User: What surface does this nanobody cover on its target, the OB fold domain of an Ssb-like single-stranded DNA binding protein from a Candidatus Bathyarchaeota archaeon?

Target: MPTPQPLEQERYQKKQQIDNLRFGMKGIDVKAKIVEVPPIKPGITRWGTECYVSNAMIADETGSIRLSLWNKQIDKVRVGDEVELTNCSVSRFAGQPQLRLRRKSTMSVINHLQREAS

Starting nanobody: QVQLQESGGGLVQAGGSLTLSCAVSGLTSDSVAIGWFRQAPGKEREFVAAIIWNVGLTYYTDSVKGRFTISRDNAKNTVFLQMNSLKPEDTAVYYCAADVRLRSGAFSSEGLYDYWGQGTQVTVSS

Folding the sequences together gives this model.
């Protein structure tokens, strides 16, 4: 009997390195640092309500990935923060993988990285 | 507009040390990755090490872990590669490169790096 598909094995792992993230993965946990939080962009939901988005970049020692932050989520992080994310999914945006927080996801700031001396 | 200039290459005996520098100009943001790659004669260019400038995260290929250290000096816009315990197999032209787009991907992927220096030769003799 052939062994289970690699995707099935990845579903059972909670924590993932960023270079292992693939489209369609769900229920994943990531520990990473915030590298970029672009200026917020206003938007409108399909129901006509206002929202605000920032497509932050997060990174670990293996790679980097965009993280969609919405509304109050944006205010919780700053560049240099180390964050722990739970129950995330990987989706496609502009042909690239992007990490998304779902309803049951959490984002916790673990450490603030002090800015390096100039 | 971004420019990278390597320096510090040269001839060194096996077991010796050398520090490479990469002077970076033209950056408009500190949310960039700077990587070192190397190419030995007759071989494909390979990843050596990378650093994310603003947060200090580093990544190394396995063959250099414990021997090489990548670092930066923010005041001088310079990235360093400290190479210790050098081996003849480390002989190569070393290139620094910049990923200023910060696209999703592995730091070892050449395709992420938008700008490249001209290279500096490192020769390790027995």
């Amino acid at each position: 009997m052939p062994t289970p598909q690699p995707l099935e094995q990845e579903r059972y792992q909670k924590k993932q390195q960023i270079d292992n993230l693939r489209f369609g993965m769900k229920g994943i946990d990531v520990k990473a640092k915030i590298v970029e939080v672009p200026p917020i962009k206003p938007g409108i939901t399909r129901w006509g309500t206002e929202c605000y988005v920032s497509n932050a970049m997060i990174a670990d020692e293996t790679g980097s990935i965009r993280l969609s932050l919405w509304n109050k989520q944006i205010d919780k992080v700053r560049v240099g923060d180390e964050v722990e994310l739970t129950n995330c999914s990987v989706s496609r945006f502009a042909g690239q993988p992007q990490l998304r927080l779902r309803r049951k996801s959490t984002m916790s700031v673990i450490n603030h990285l002090q800015r390096e001396a100039s | 507009q971004v420019q990278l200039q390597e320096s510090g290459g040269g001839l060194v005996q096996a077991g010796g040390s050398l520090t490479l520098s990469c002077a970076v100009s033209g950056l408009t943001s500190d949310s960039v990755a700077i990587g070192w790659f190397r190419q030995a004669p007759g071989k494909e260019r390979e990843f050596v090490a990378a650093i994310i400038w603003n947060v200090g995260l580093t990544y190394y290929t396995d063959s250099v872990k414990g021997r090489f250290t990548i670092s930066r000096d923010n005041a001088k816009n310079t990235v360093f590669l400290q190479m210790n315990s050098l081996k003849p197999e480390d002989t190569a032209v070393y290139y620094c490169a910049a990923d200023v787009r910060l696209r999703s991907g592995a730091f070892s992927s050449e395709g992420l790096y938008d700008y490249w220096g001209q290279g500096t030769q490192v020769t390790v003799s027995s």

Model: It covers several strands and a connecting loop. The binder's CDR2 lies over the target's Lys33, Val35 and Ala59 to Glu61, while CDR3 follows Thr62 to Arg66 and reaches Met57 and Pro97. Numbering is sequential along each chain, without an antibody scheme. All structures and outcomes here are computed, and none is measured.

User: The first trial changes the binder's alanine 33 to arginine, in CDR1. The alanine has no stable contact with the target. What happens?

Model: The calculation favors it, and it becomes the running best. Arg33 hydrogen bonds to the target's Ser64, so its length probably bridges a gap that alanine cannot.

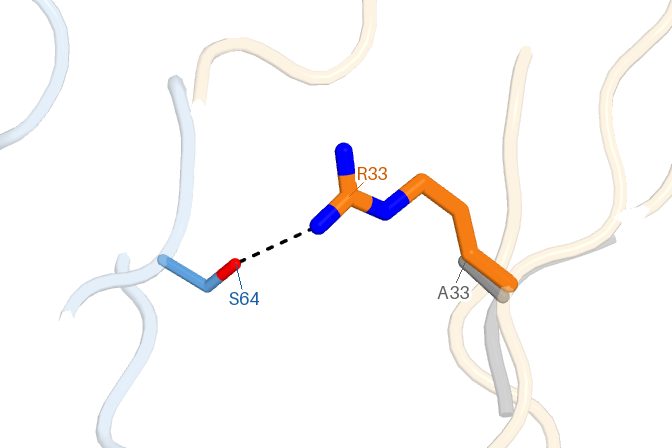
Alanine 33 to arginine beside the target's Ser64, with the old side chain gray, the new one orange and target residues blue. Dashes in these pictures mark polar contacts in a single prediction; a bond that most other predictions lack is treated as absent in the text.

User: What about asparagine 54 to methionine, in CDR2? The asparagine hydrogen bonds to the backbone of the target's Val35.

Model: This is expected to hurt, so Asn54 stays. Met54 only grazes the target's Glu116, and the binder's Val55 and Leu102 lose contact with the target's Lys33 and Val35, respectively. The amide may help hold its neighbors in place.

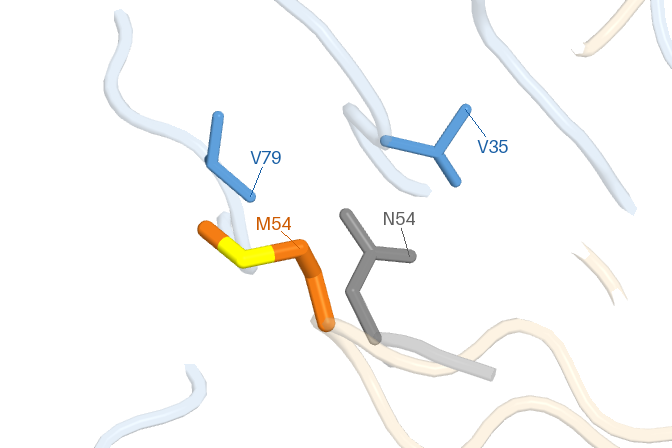
Asparagine 54 to methionine, with the target's Val35 and Val79.

User: In CDR3, alanine 106 lightly brushes the target's Asp19, Thr62 and Gly63. How does changing it to leucine fare?

Model: It is disfavored and dropped. The variant cannot be placed reliably on the target, so any reason is an inference, but leucine may be too bulky here.

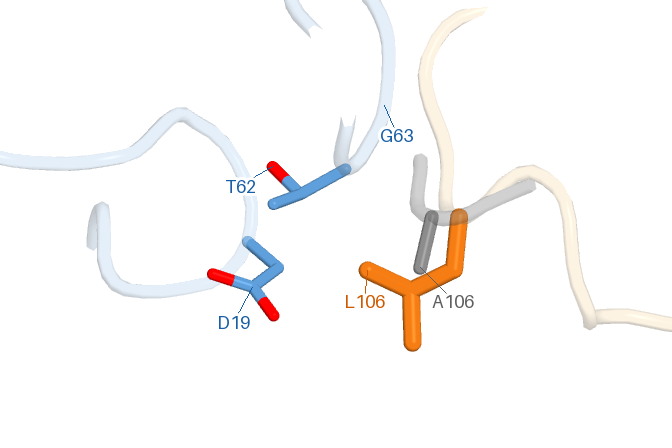
Alanine 106 to leucine, with the target's Asp19, Thr62 and Gly63.

User: And threonine 58 to histidine? This CDR2 residue just grazes the target's Glu61.

Model: The prediction is essentially unchanged, and the running best stands. His58 is equally marginal to Glu61, suggesting that this side chain contributes little.

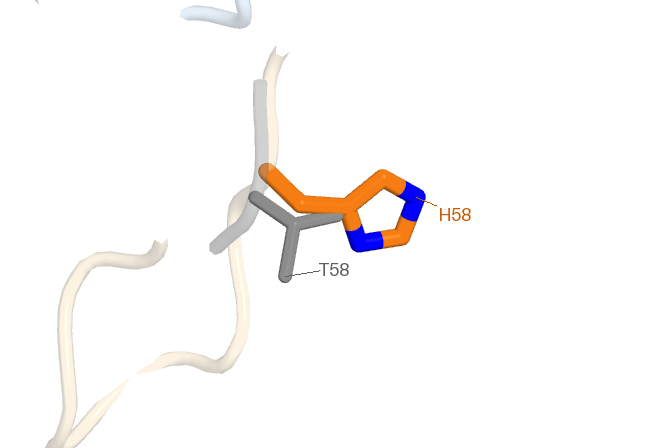
Threonine 58 to histidine, with no target residue near enough to draw.

User: Suppose the mutation is alanine 106 to valine, at the same light contact with the target's Asp19, Thr62 and Gly63.

Model: The calculation disfavors valine too, and alanine remains. No dependable binding arrangement emerges. Even a small branched side chain may crowd this spot.

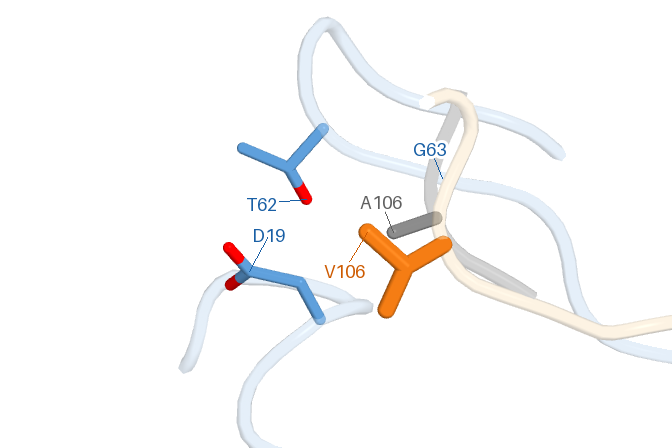
Alanine 106 to valine, with the target's Asp19, Thr62 and Gly63.

User: Next is glycine 105 to threonine, in CDR3. The glycine's backbone hydrogen bonds to that of the target's Ser64.

Model: That is expected to hurt greatly and is not kept. The variant's placement is uncertain. Glycine probably allows a close approach between backbones, or a loop shape, that a side chain obstructs.

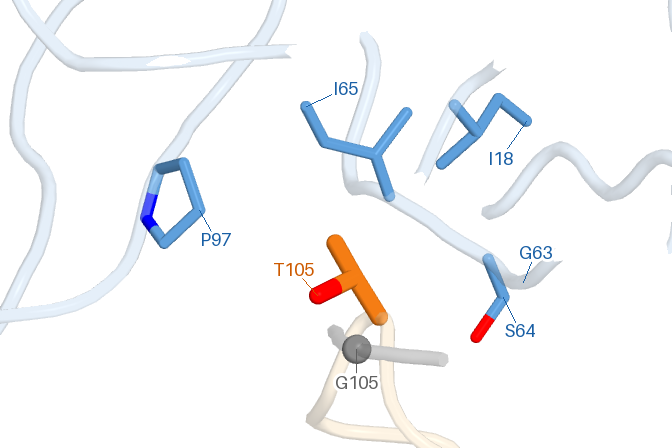
Glycine 105 to threonine, with the target's Gly63, Ser64, Ile65 and Pro97.

User: What does phenylalanine 107 to isoleucine do? This CDR3 residue rests against the target's Thr62 and Gly63 and pairs its backbone with Thr62.

Model: It is disfavored, leaving the running best as it is. The model gives no trustworthy contacts, but a branched side chain may fit this loop less well than a flat ring.

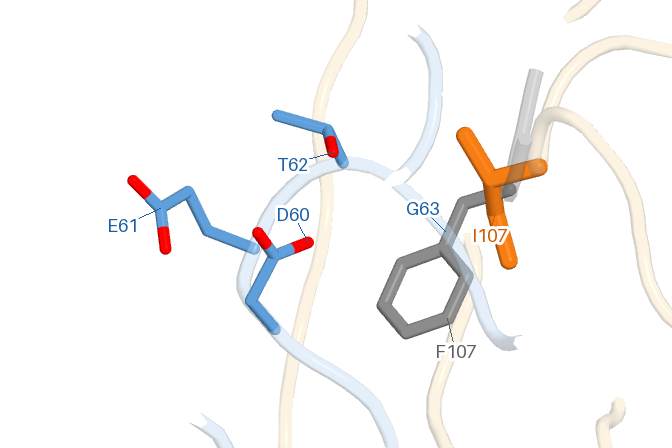
Phenylalanine 107 to isoleucine, with the target's Asp60 to Gly63.

User: One trial combines isoleucine 52 to glutamate, leucine 57 to arginine and serine 104 to valine. On the target, the isoleucine touches Val35 and the leucine Ala59 and Asp60. The serine meets Ile65 and Pro97 and hydrogen bonds to Arg66's backbone.

Model: The set is strongly disfavored and discarded, and its position on the target is unresolved. Charging two hydrophobic contacts and removing a hydroxyl could each be costly, but their effects cannot be separated.

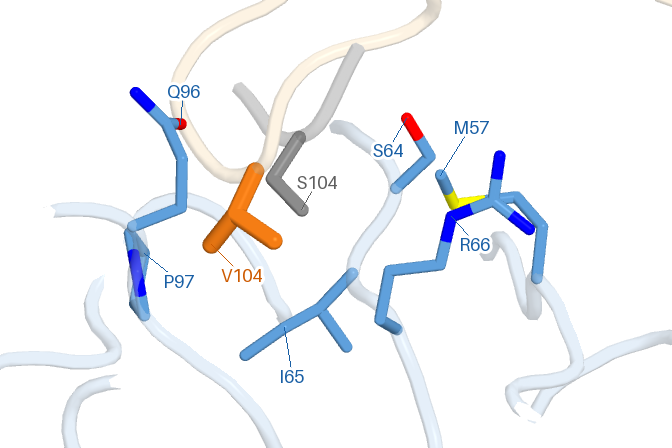
Serine 104 to valine, overlaid on the earlier design's pose, with the target's Ile65, Arg66 and Pro97.

User: How about alanine 106 to aspartate, where the alanine skims the target's Asp19, Thr62 and Gly63?

Model: It is expected to hurt and is set aside, again without a reliable structure. Repulsion from Asp19 is possible, but since leucine and valine are also disfavored, size is the simpler explanation.

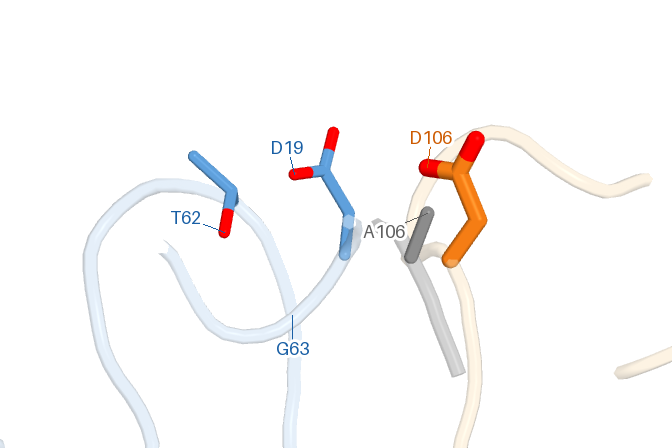
Alanine 106 to aspartate, with the target's Asp19, Thr62 and Gly63.

User: And glycine 105 to aspartate, at the backbone pairing with the target's Ser64?

Model: The calculation disfavors it by a wide margin, so glycine stays. The complex is poorly defined. As with threonine, there may simply be no room for the side chain.

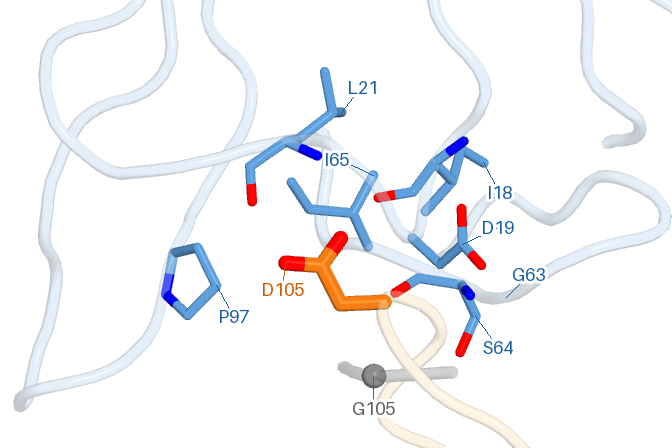
Glycine 105 to aspartate, overlaid on the earlier design's pose, with the target's Ile18, Ser64, Ile65 and Pro97.

User: Take isoleucine 52 to tyrosine, leucine 102 to alanine and glycine 105 to glutamate together. The isoleucine contacts the target's Val35, the leucine Val35 and Met57, and the glycine pairs with Ser64.

Model: Together they are expected to hurt badly, and none is retained. No convincing placement results. Given the earlier trials, losing Gly105 could suffice, so this says little about the other mutations.

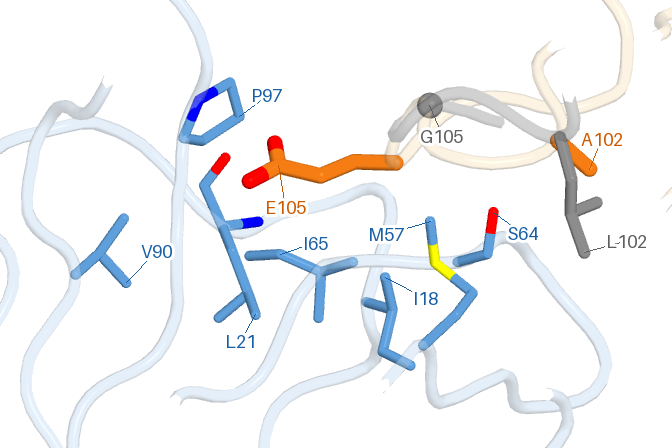
Glycine 105 to glutamate and leucine 102 to alanine, overlaid on the earlier design's pose, with the target's Met57, Ser64 and Ile65.

User: What of tyrosine 59 to lysine, in CDR2? The ring lies against the target's Glu61 and Thr62.

Model: The calculation is about indifferent, and tyrosine is kept. Lys59 only brushes Glu61, with no salt bridge despite their opposite charges. The ring's contacts appear dispensable.

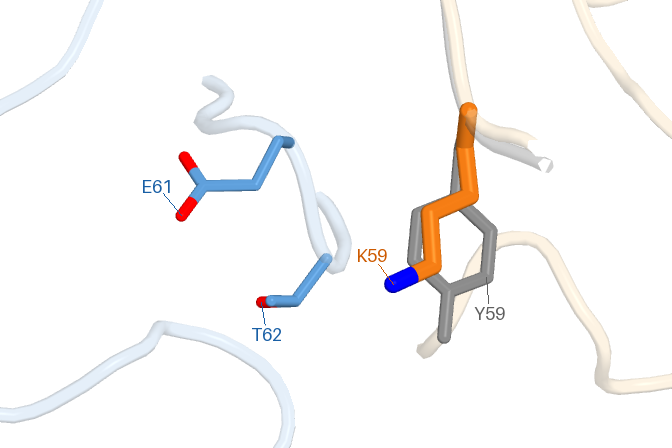
Tyrosine 59 to lysine, with the target's Glu61 and Thr62.

User: Now consider phenylalanine 107 to histidine. The phenylalanine has its backbone bond to the target's Thr62 and leans on Thr62 and Gly63.

Model: This is strongly favored and becomes the running best, alongside Arg33. His107 preserves those contacts and adds hydrogen bonds to the backbone of the target's Asp60 and Gly63. It likely suits the loop because it is flat like phenylalanine but has ring nitrogens to bond with exposed backbone, whereas isoleucine offers neither feature.

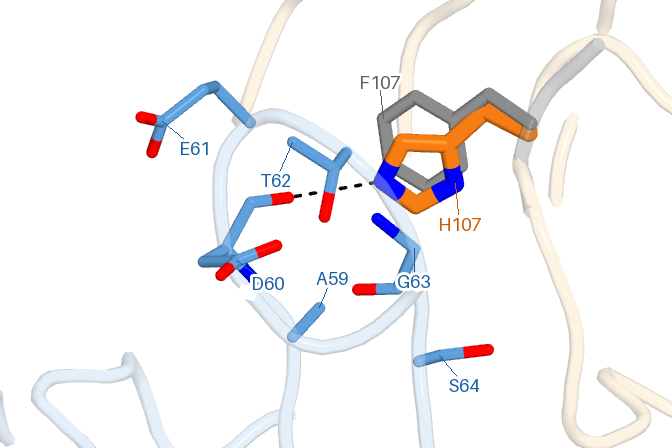
Phenylalanine 107 to histidine, with the target's Ala59 to Ser64.

User: What follows from valine 55 to tyrosine? This CDR2 valine sits against the target's Lys33 and Val35.

Model: It is expected to hurt, so it is not carried forward. Tyr55 hydrogen bonds to the backbone of the target's Val79 and touches Val79, Gly80 and Leu113 to Arg115, while the binder's Asp30 gains a salt bridge with Arg115. These gains apparently fail to make up for leaving Lys33 and Val35.

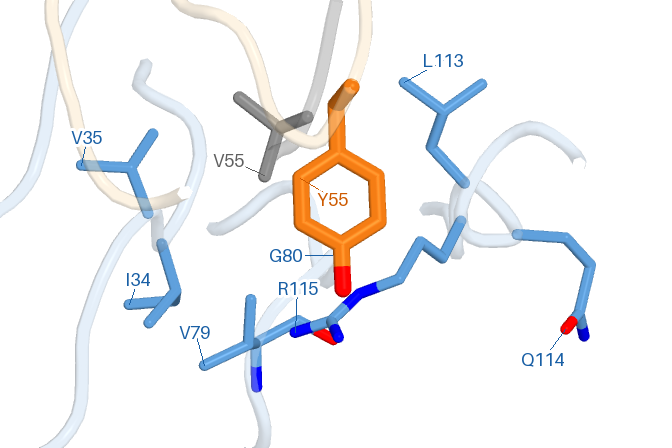
Valine 55 to tyrosine, with the target's Val35, Val79, Gly80 and Leu113 to Arg115.

User: Another trial joins asparagine 54 to leucine, tyrosine 59 to arginine and arginine 101 to tyrosine. The asparagine bonds to the target's Val35 backbone. The tyrosine now bonds to Asp60's backbone and touches Asp60 and Glu61, and the arginine grazes Arg66.

Model: The combination is expected neither to help nor to hurt, and is not adopted. Leu54 meets the target's Val79, Arg59 rests against Glu61, and Tyr101 still only skims Arg66. Gains and losses may cancel, but Asn54's hydrogen bond seems replaceable in this setting.

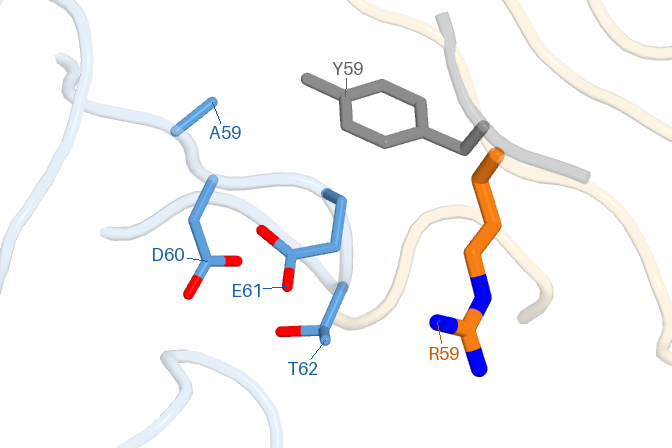
Tyrosine 59 to arginine, with the target's Ala59 to Thr62.

User: What about valine 55 to isoleucine, leucine 102 to methionine and serine 104 to tyrosine? The valine touches the target's Lys33 and Val35, the leucine Val35 and Met57, and the serine bonds to Arg66's backbone.

Model: The calculation favors this set, making it the running best. Ile55 keeps both the target's Lys33 and Val35, while Met102 retains only Met57. Tyr104 lies against Ile65 and Pro97 and hydrogen bonds to Leu21's backbone. A ring that covers nonpolar surface and extends a hydroxyl is a plausible benefit, but no mutation can be credited alone.

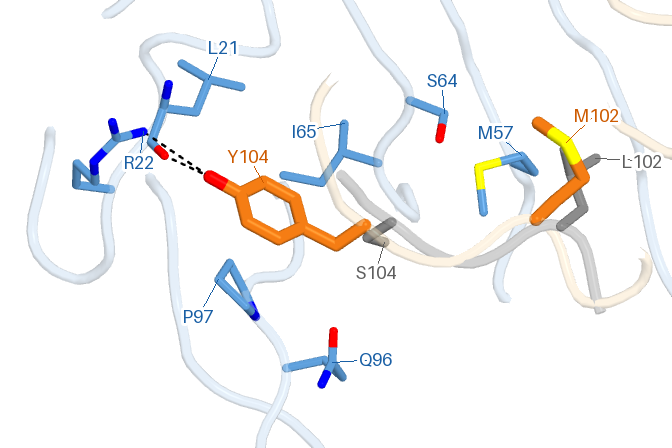
Serine 104 to tyrosine and leucine 102 to methionine, with the target's Leu21, Met57, Ile65 and Pro97.

User: Which design is best overall?

Model: The one carrying Arg33, Ile55, Met102, Tyr104 and His107. The calculation favors it far above the start and models its interface with confidence.

Final nanobody: QVQLQESGGGLVQAGGSLTLSCAVSGLTSDSVRIGWFRQAPGKEREFVAAIIWNIGLTYYTDSVKGRFTISRDNAKNTVFLQMNSLKPEDTAVYYCAADVRMRYGAHSSEGLYDYWGQGTQVTVSS

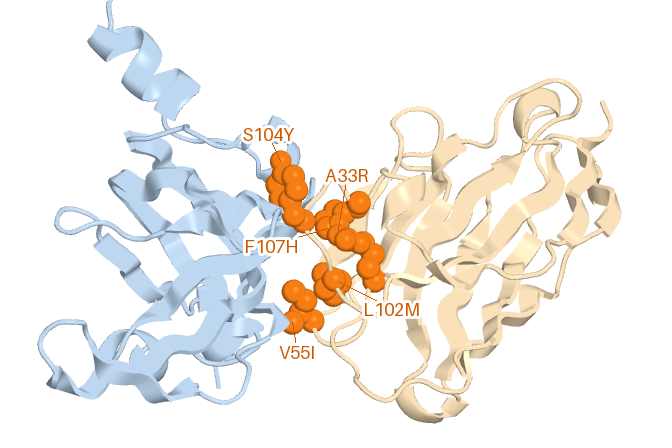
The final complex, with the target pale blue, the binder pale orange and side chains that differ from the start as orange spheres.

User: So what does this target want from a binder?

Model: The predictions favor close hydrogen bonding along the target's Asp60 to Ser64. On the binder, that means glycine at 105 for backbone pairing, small alanine at 106, histidine's flat polar ring at 107, and arginine at 33 to reach Ser64.

Around this, the favored design has aliphatic side chains at binder positions 52, 55 and 57, covering the target's Lys33, Val35 and Ala59, and Asn54 bonding to Val35's backbone. Met102 meets the target's Met57, and Tyr104 covers Ile65 and Pro97, though these two and Ile55 are supported only as a group. Binder positions 58 and 59 look tolerant.

The predictions argue against replacing Gly105, enlarging Ala106, or placing isoleucine at 107, methionine alone at 54 or tyrosine at 55. Charges at 52 and 57 are suspect, although neither is tried on its own.